# Editing a nanobody against a DUF2218 protein

The target is a bacterial DUF2218 domain-containing protein.

Target sequence: MTTVRADVRTDTPARWAKQLASHLGRKLTQEETPSGPQVVMDGEHGSARCLMDTTRPDVLRLEVEGSSPEVAERLTHVVGSHLERFGQKAGLVVEWHTP

Starting nanobody, numbered sequentially like the target: QVQLVETGGGLVQPGGSLRLSCTASGFTVRFSAMNWVRQAPGKGLEWLSGITILGGRIYYADSVKGRFTISRDNAKNTLYLQMNSLQPDDTAVYFCAKIGGYFSGGKYILDGTGYWGQGTQVTVSS

The predicted pose of the binder on its target:
């Protein structure tokens, strides 16, 4: 299992999480958790999930967990690129760290 | 505000070398997937090389493998592309990108996402 995390500073974490999960849910499985929405990417190359944790008021925490580094990296690209596109005017920047 | 500025392009003779630099502000290159992409006259975008987030893995397109070397200097927040053995068909505008696409199944897939610089022109001609 491979885990990466990004803490995106924002005053509206729930709004971004909702927009991101709704958009990605067109192609990926969307789920709800007590901490916020998550999306699941399953395919022949493995699986990954991204939790969009909105439990902190000034941060959207993105937590990606994948069956391999390659699948995790792919989901970080999908999630990060879409969030940055949605939040470009708000200056959102996604930076990924290993916990 | 995110900004990427490419420098180091220019005119070079076949067989020559150039080093491109991409200086980033508004984010830390170490914590992002970073890529070099080019666009030749009248052609689409071609991915050249990238550094992944996980493990800092480095990948090259077959067309440049062995000739081009990607690197980064985290203290200067700068990505580099060393280009050797340049040929006329390397003539293009060269861009650096935060993200820009993703790697899947041994192929890089450009999707135009992320932040891009304005590009630097490289011209290889005798």
């Amino acid at each position: 299992m491979t885990t990466v995390r990004a803490d995106v500073r924002t005053d509206t974490p729930a709004r971004w999480a909702k927009q991101l999960a709704s958009h990605l849910g067109r192609k990926l499985t969307q789920e709800e958790t007590p901490s916020g929405p998550q999306v699941v990417m399953d395919g022949e190359h493995g699986s990954a999930r991204c939790l969009m944790d909105t439990t902190r008021p000034d941060v959207l925490r993105l937590e990606v967990e994948g069956s391999s580094p390659e699948v995790a990296e792919r989901l970080t690209h999908v999630v990060g690129s879409h969030l940055e596109r949605f939040g470009q005017k708000a200056g959102l920047v996604v930076e990924w760290h290993t916990p | 505000q995110v900004q990427l500025v490419e420098t180091g392009g220019g005119l070079v003779q076949p067989g020559g070398s150039l080093r491109l630099s991409c200086t980033a502000s508004g984010f830390t290159v170490r914590f992002s997937a970073m890529n070099w992409v080019r666009q030749a006259p009248g052609k689409g975008l071609e991915w050249l090389s990238g550094i992944t987030i996980l493990g800092g893995r480095i990948y090259y397109a077959d067309s440049v493998k062995g000739r081009f070397t990607i690197s980064r200097d985290n203290a200067k927040n700068t990505l580099y592309l060393q280009m050797n053995s340049l040929q006329p068909d390397d003539t293009a505008v060269y861009f650096c990108a935060k993200i820009g696409g993703y790697f899947s199944g041994g192929k890089y897939i450009l999707d135009g996402t992320g932040y891009w610089g304005q590009g630097t022109q490289v011209t290889v001609s005798s």

All structures and outcomes here are computed rather than measured, with binding judged by scoring predicted interfaces.

## CDR3 and its neighbouring loops

Problem: The starting nanobody is the current lead. Its L54 contacts target V4, P69, A72 and E73, while its Y115 lies against target E84 and Q88 and hydrogen-bonds to the L92 backbone. What follows from L to H at position 54 with Y to W at position 115?

Solution: The modelled interface deteriorates, and the binder cannot be placed reliably. Either edit could be responsible.

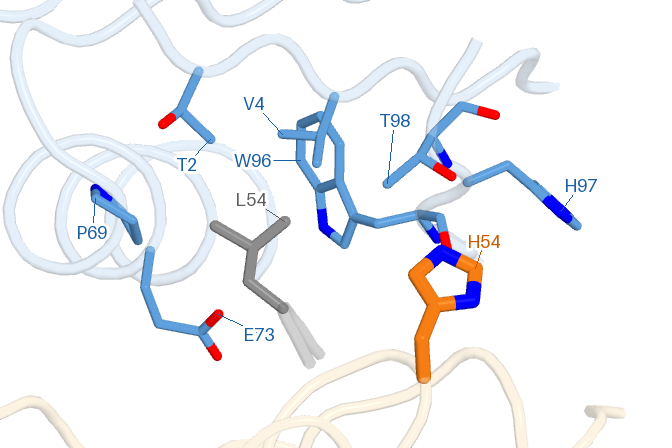
L to H at position 54 is overlaid on the lead's pose, with the old side chain gray, the new one orange and target residues, including V4, P69 and E73, blue. Only one of the repeated predictions is pictured each time, with dashes for its possible hydrogen bonds; the description keeps to bonds found in a majority of the models.

Problem: What does Y to I at position 115 do alone, replacing the ring beside target E84, Q88 and L92?

Solution: It is predicted to be damaging, leaving the pose uncertain. Isoleucine lacks tyrosine's reach and hydroxyl, so it probably forfeits the bond to target L92.

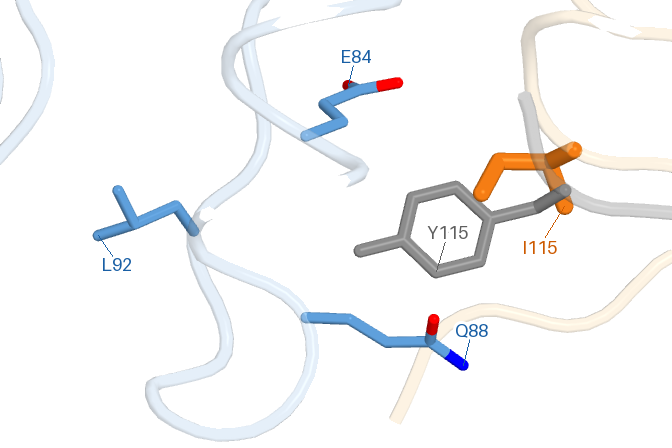
Y to I at position 115 is shown with target E84, Q88 and L92.

Problem: Binder F27 grazes target V93 and E95. How does F to Y at position 27 fare alongside Y to Q at position 115, the partner of target L92?

Solution: This design is inferior by the score and has no dependable pose. Glutamine can donate a hydrogen bond but may lack the ring's rigidity, though position 27 could also contribute.

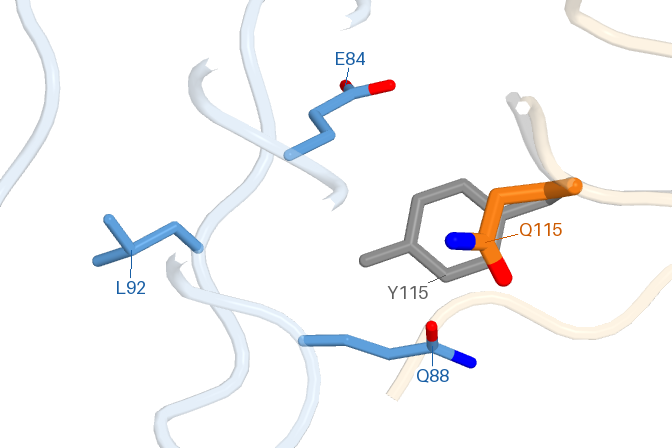
Y to Q at position 115 is overlaid on the lead's pose near target E84, Q88 and L92.

Problem: Binder I53 meets target W96 and bonds through its backbone to E73, while binder Y102 rests against target H77. What comes of I to M at position 53 with Y to Q at position 102?

Solution: The pair is predicted to diminish binding, and its placement is unresolved. Losing either a branched side chain or an aromatic ring might loosen the fit.

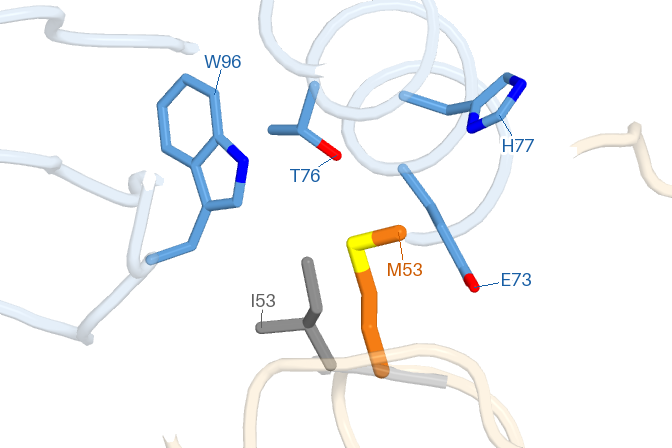
I to M at position 53 appears with target E73, T76, H77 and W96.

Problem: Binder G26 brushes target V93, and binder R57 forms a salt bridge with target E70. What is the effect of G to N at position 26 with R to L at position 57?

Solution: The modelled interface deteriorates, with no trustworthy arrangement. Leucine cannot keep the salt bridge, but replacing a flexible glycine may matter too.

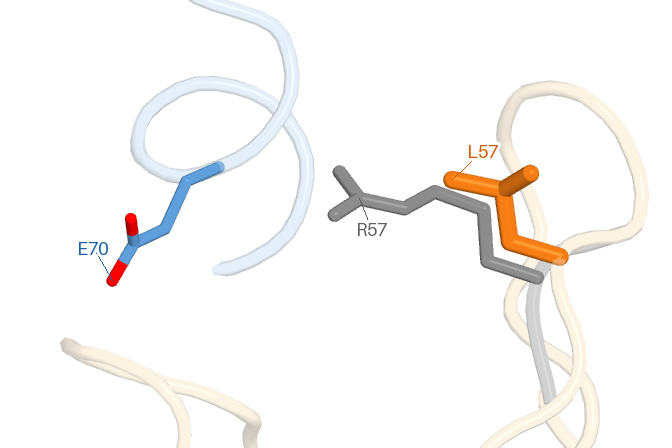
R to L at position 57 is drawn with target E70.

Problem: How do F to M at position 27, near target V93 and E95, and Y to V at position 115, against target E84 and Q88, compare with the current lead?

Solution: Together they are predicted to be damaging, and the docking is uncertain. This fits a need for tyrosine at 115 without isolating it. The starting design remains the current lead.

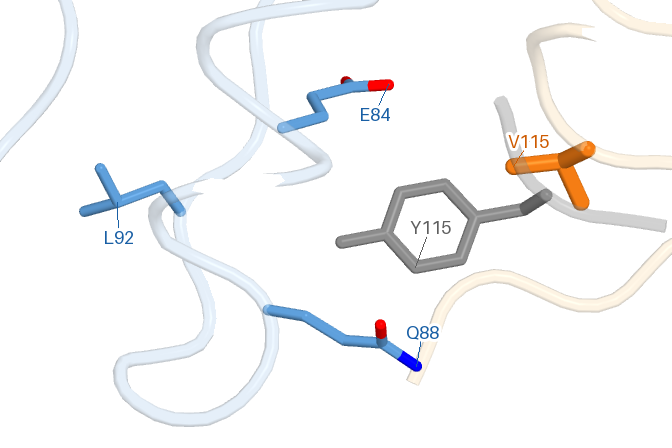
Y to V at position 115 is shown beside target E84, Q88 and L92.

## CDR2 at the target helix

Problem: Binder T52 touches target E73, and binder I53 contacts target E73 and W96. What happens with T to A at position 52 and I to V at position 53?

Solution: The modelled interface improves, and this design becomes the current lead. A52 only skims target E73, while V53 keeps the earlier contacts and also nestles against E73. Binder F31 gains packing with target W96. Smaller side chains may let the loop settle closer, although neither edit can take sole credit.

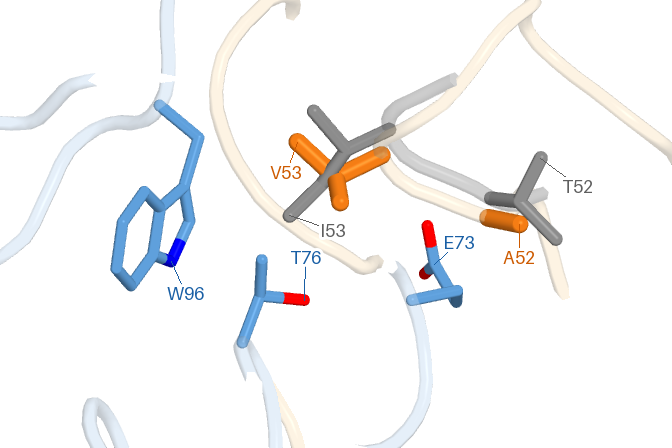
T to A at position 52 and I to V at position 53 appear with target E73, T76 and W96.

Problem: Binder V53 sits against target E73 and W96. What does V to W at position 53 do?

Solution: It is predicted to diminish binding, and no reliable pose emerges. The indole is probably too bulky for this space.

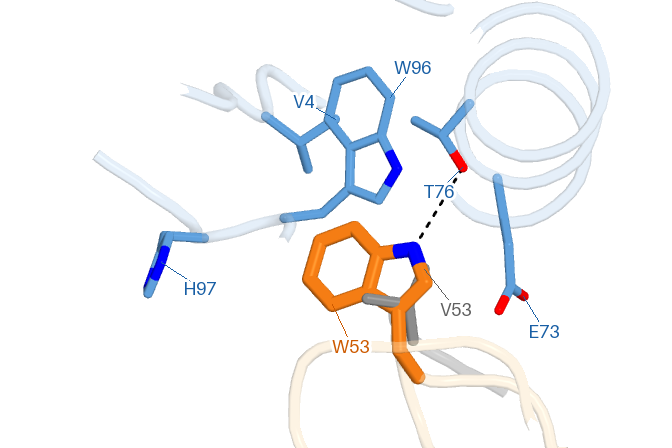
V to W at position 53 is drawn among target V4, E73, T76 and W96.

## The target loop around W96

Problem: Binder F31 lies along target E95, W96 and H97, pairing backbones with W96, and binder D111 scarcely reaches target H77. How do F to N at position 31 and D to E at position 111 fare?

Solution: They are predicted to be tolerated, scoring about the same, and are not carried forward. N31 keeps the backbone bond and the contact with target E95, while E111 forms a salt bridge with target R85. Binder V53 and L54 lose their backbone bonds to target E73, so gains and losses may cancel.

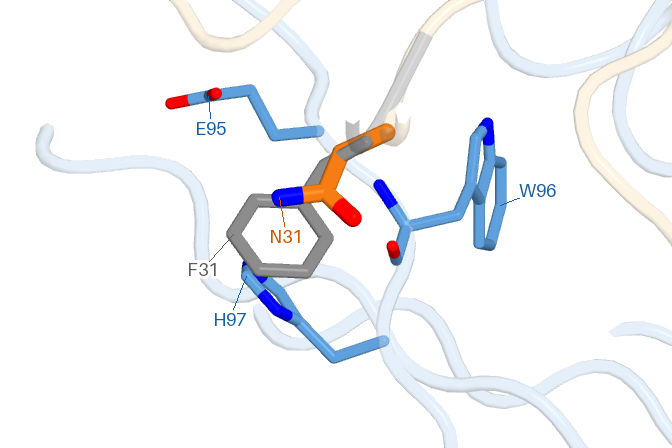
F to N at position 31 is shown with target E95, W96 and H97.

Problem: What about F to V at position 31, on that same target loop, with Y to R at position 115, beside target E84 and L92?

Solution: The design is inferior by the score, with its position on the target unclear. Earlier results cast suspicion on losing Y115, but the valine cannot be cleared.

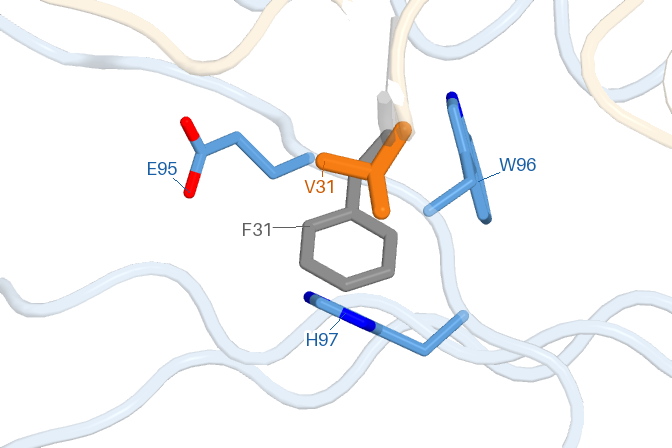
F to V at position 31 appears beside target E95, W96 and H97.

## The patch between target strand and helix

Problem: Binder L54 touches target V4, A72 and E73, with a backbone hydrogen bond to E73. What follows from L to I at position 54?

Solution: This edit is predicted to boost binding greatly and joins the current lead. I54 retains those contacts and adds target T2 and P69, although binder Y115 loses its packing against target Q88. Branching nearer the backbone probably suits this largely nonpolar patch.

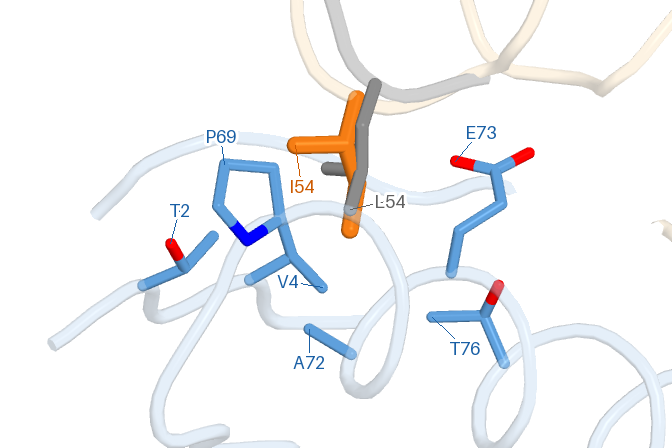
L to I at position 54 is drawn with target T2, V4, P69, A72 and E73.

Problem: Binder I54 occupies that patch, and binder A52 lightly touches target E73. What results from A to N at position 52 with I to H at position 54?

Solution: The modelled interface deteriorates sharply, leaving no credible pose. Polar histidine may suit the patch poorly, or asparagine may crowd the helix.

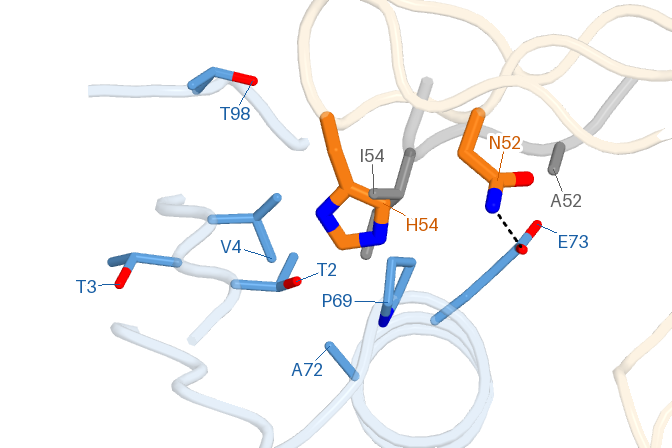
A to N at position 52 and I to H at position 54 appear near target V4, P69, A72 and E73.

## Across the target helix and loop

Problem: Binder F31 contacts target E95, W96 and H97, while binder T113 meets target S81 and hydrogen-bonds to H77. How does F to N at position 31 fare with T to M at position 113?

Solution: The combination is superior by the score, and both edits enter the current lead. N31 hydrogen-bonds to target E95 and keeps the backbone pairing with W96. M113 stretches across target S81, H82 and R85, and binder V2 gains contact with target V93. Methionine's reach is a plausible cause, but neither edit is tested alone.

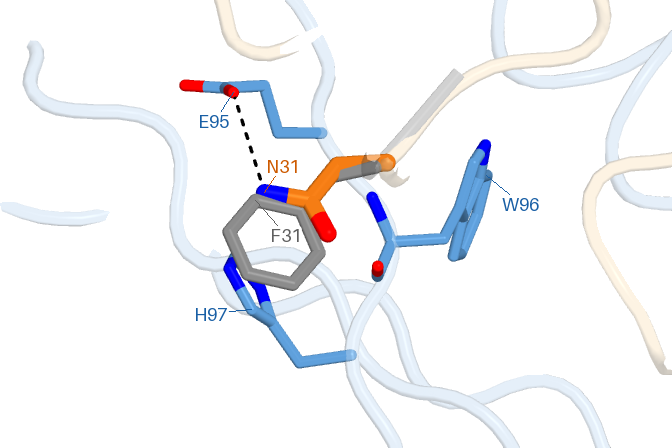
F to N at position 31 is pictured against target E95, W96 and H97.

Problem: Binder A33 now makes only glancing contact with target E73. What does A to R at position 33 do?

Solution: It is predicted to be severely damaging. R33 gains a salt bridge with target E73 and a hydrogen bond to H77, while binder N31 loses its hydrogen bond to target E95. These contacts do not explain so large a decline, though burying arginine may be costly.

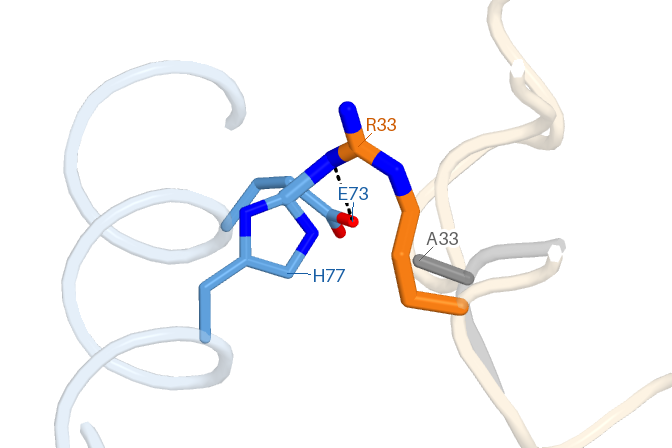
A to R at position 33 is shown with target E73 and H77.

Problem: Binder V53 meets target E73 and W96, and binder I54 covers target T2, V4, P69, A72 and E73. What comes of V to M at position 53 with I to L at position 54?

Solution: This design is far inferior by the score. M53 adds target T76, but L54 loses target T2 and A72, and binder N31 loses its bonds to target E95 and W96. A poorer CDR2 fit may displace CDR1.

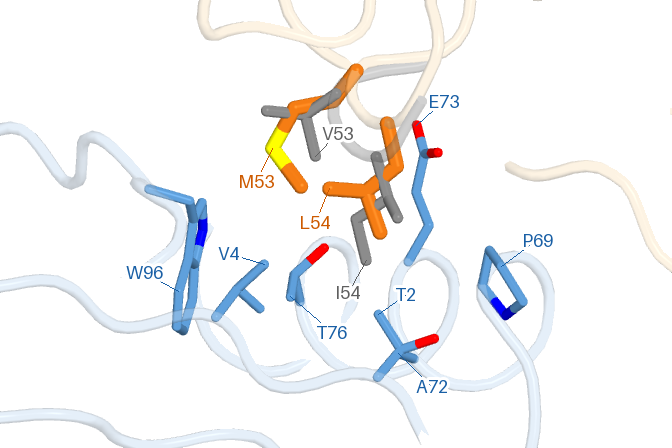
V to M at position 53 and I to L at position 54 appear among target V4, E73, T76 and W96.

Problem: Binder N31 bonds to target E95 and W96, and binder A52 rests on target E73. What happens with N to Y at position 31 and A to S at position 52?

Solution: The modelled interface is essentially unchanged, so the current lead stays. Y31 keeps the backbone bond and lies along target E95, W96 and H97, while S52 still meets target E73. Ring packing may offset the lost hydrogen bond to E95.

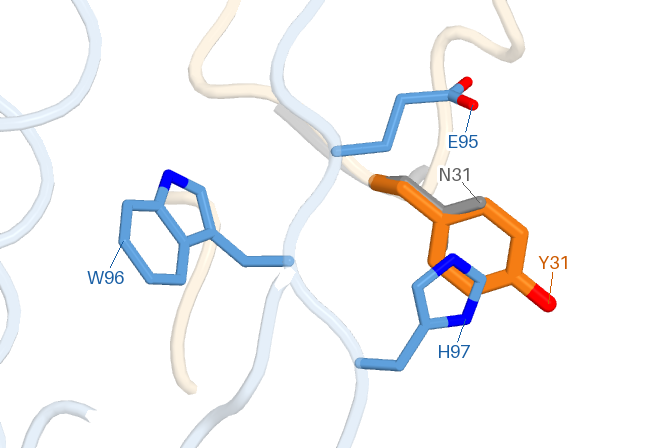
N to Y at position 31 is drawn with target E95, W96 and H97.

## The whole interface

The best design is far superior to the start by the score and carries N31, A52, V53, I54 and M113.

Final sequence: QVQLVETGGGLVQPGGSLRLSCTASGFTVRNSAMNWVRQAPGKGLEWLSGIAVIGGRIYYADSVKGRFTISRDNAKNTLYLQMNSLQPDDTAVYFCAKIGGYFSGGKYILDGMGYWGQGTQVTVSS

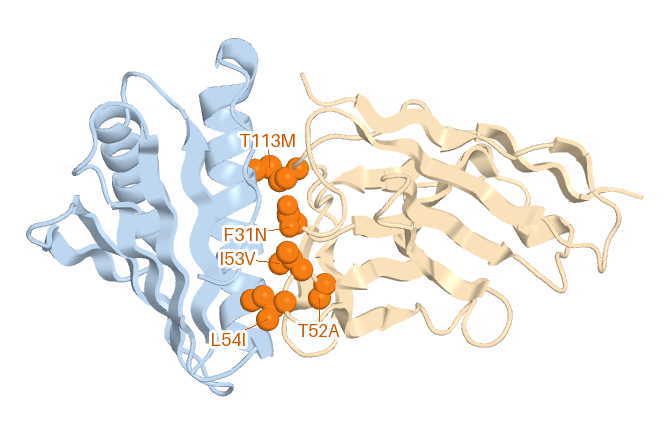
The final complex shows the target in pale blue, the binder in pale orange and side chains that differ from the start as orange spheres.

The predictions favor a compact CDR2, with a small residue at 52, valine at 53 against target E73 and W96, and especially isoleucine at 54 on the patch around target V4, P69 and A72. In CDR1, position 31 pairs backbones with target W96 and accepts asparagine, phenylalanine or tyrosine.

In CDR3, they favor tyrosine at 115, bonded to target L92, and methionine at 113 across target S81, H82 and R85, at least alongside binder N31. Binder K98 retains its salt bridge with target E84, and binder Y102 its contact with target H77, though neither is tested alone.

The predictions argue against replacing Y115, adding bulk at 53 or placing arginine at 33, and less certainly against histidine at 54. Close fit appears to matter more here than added salt bridges.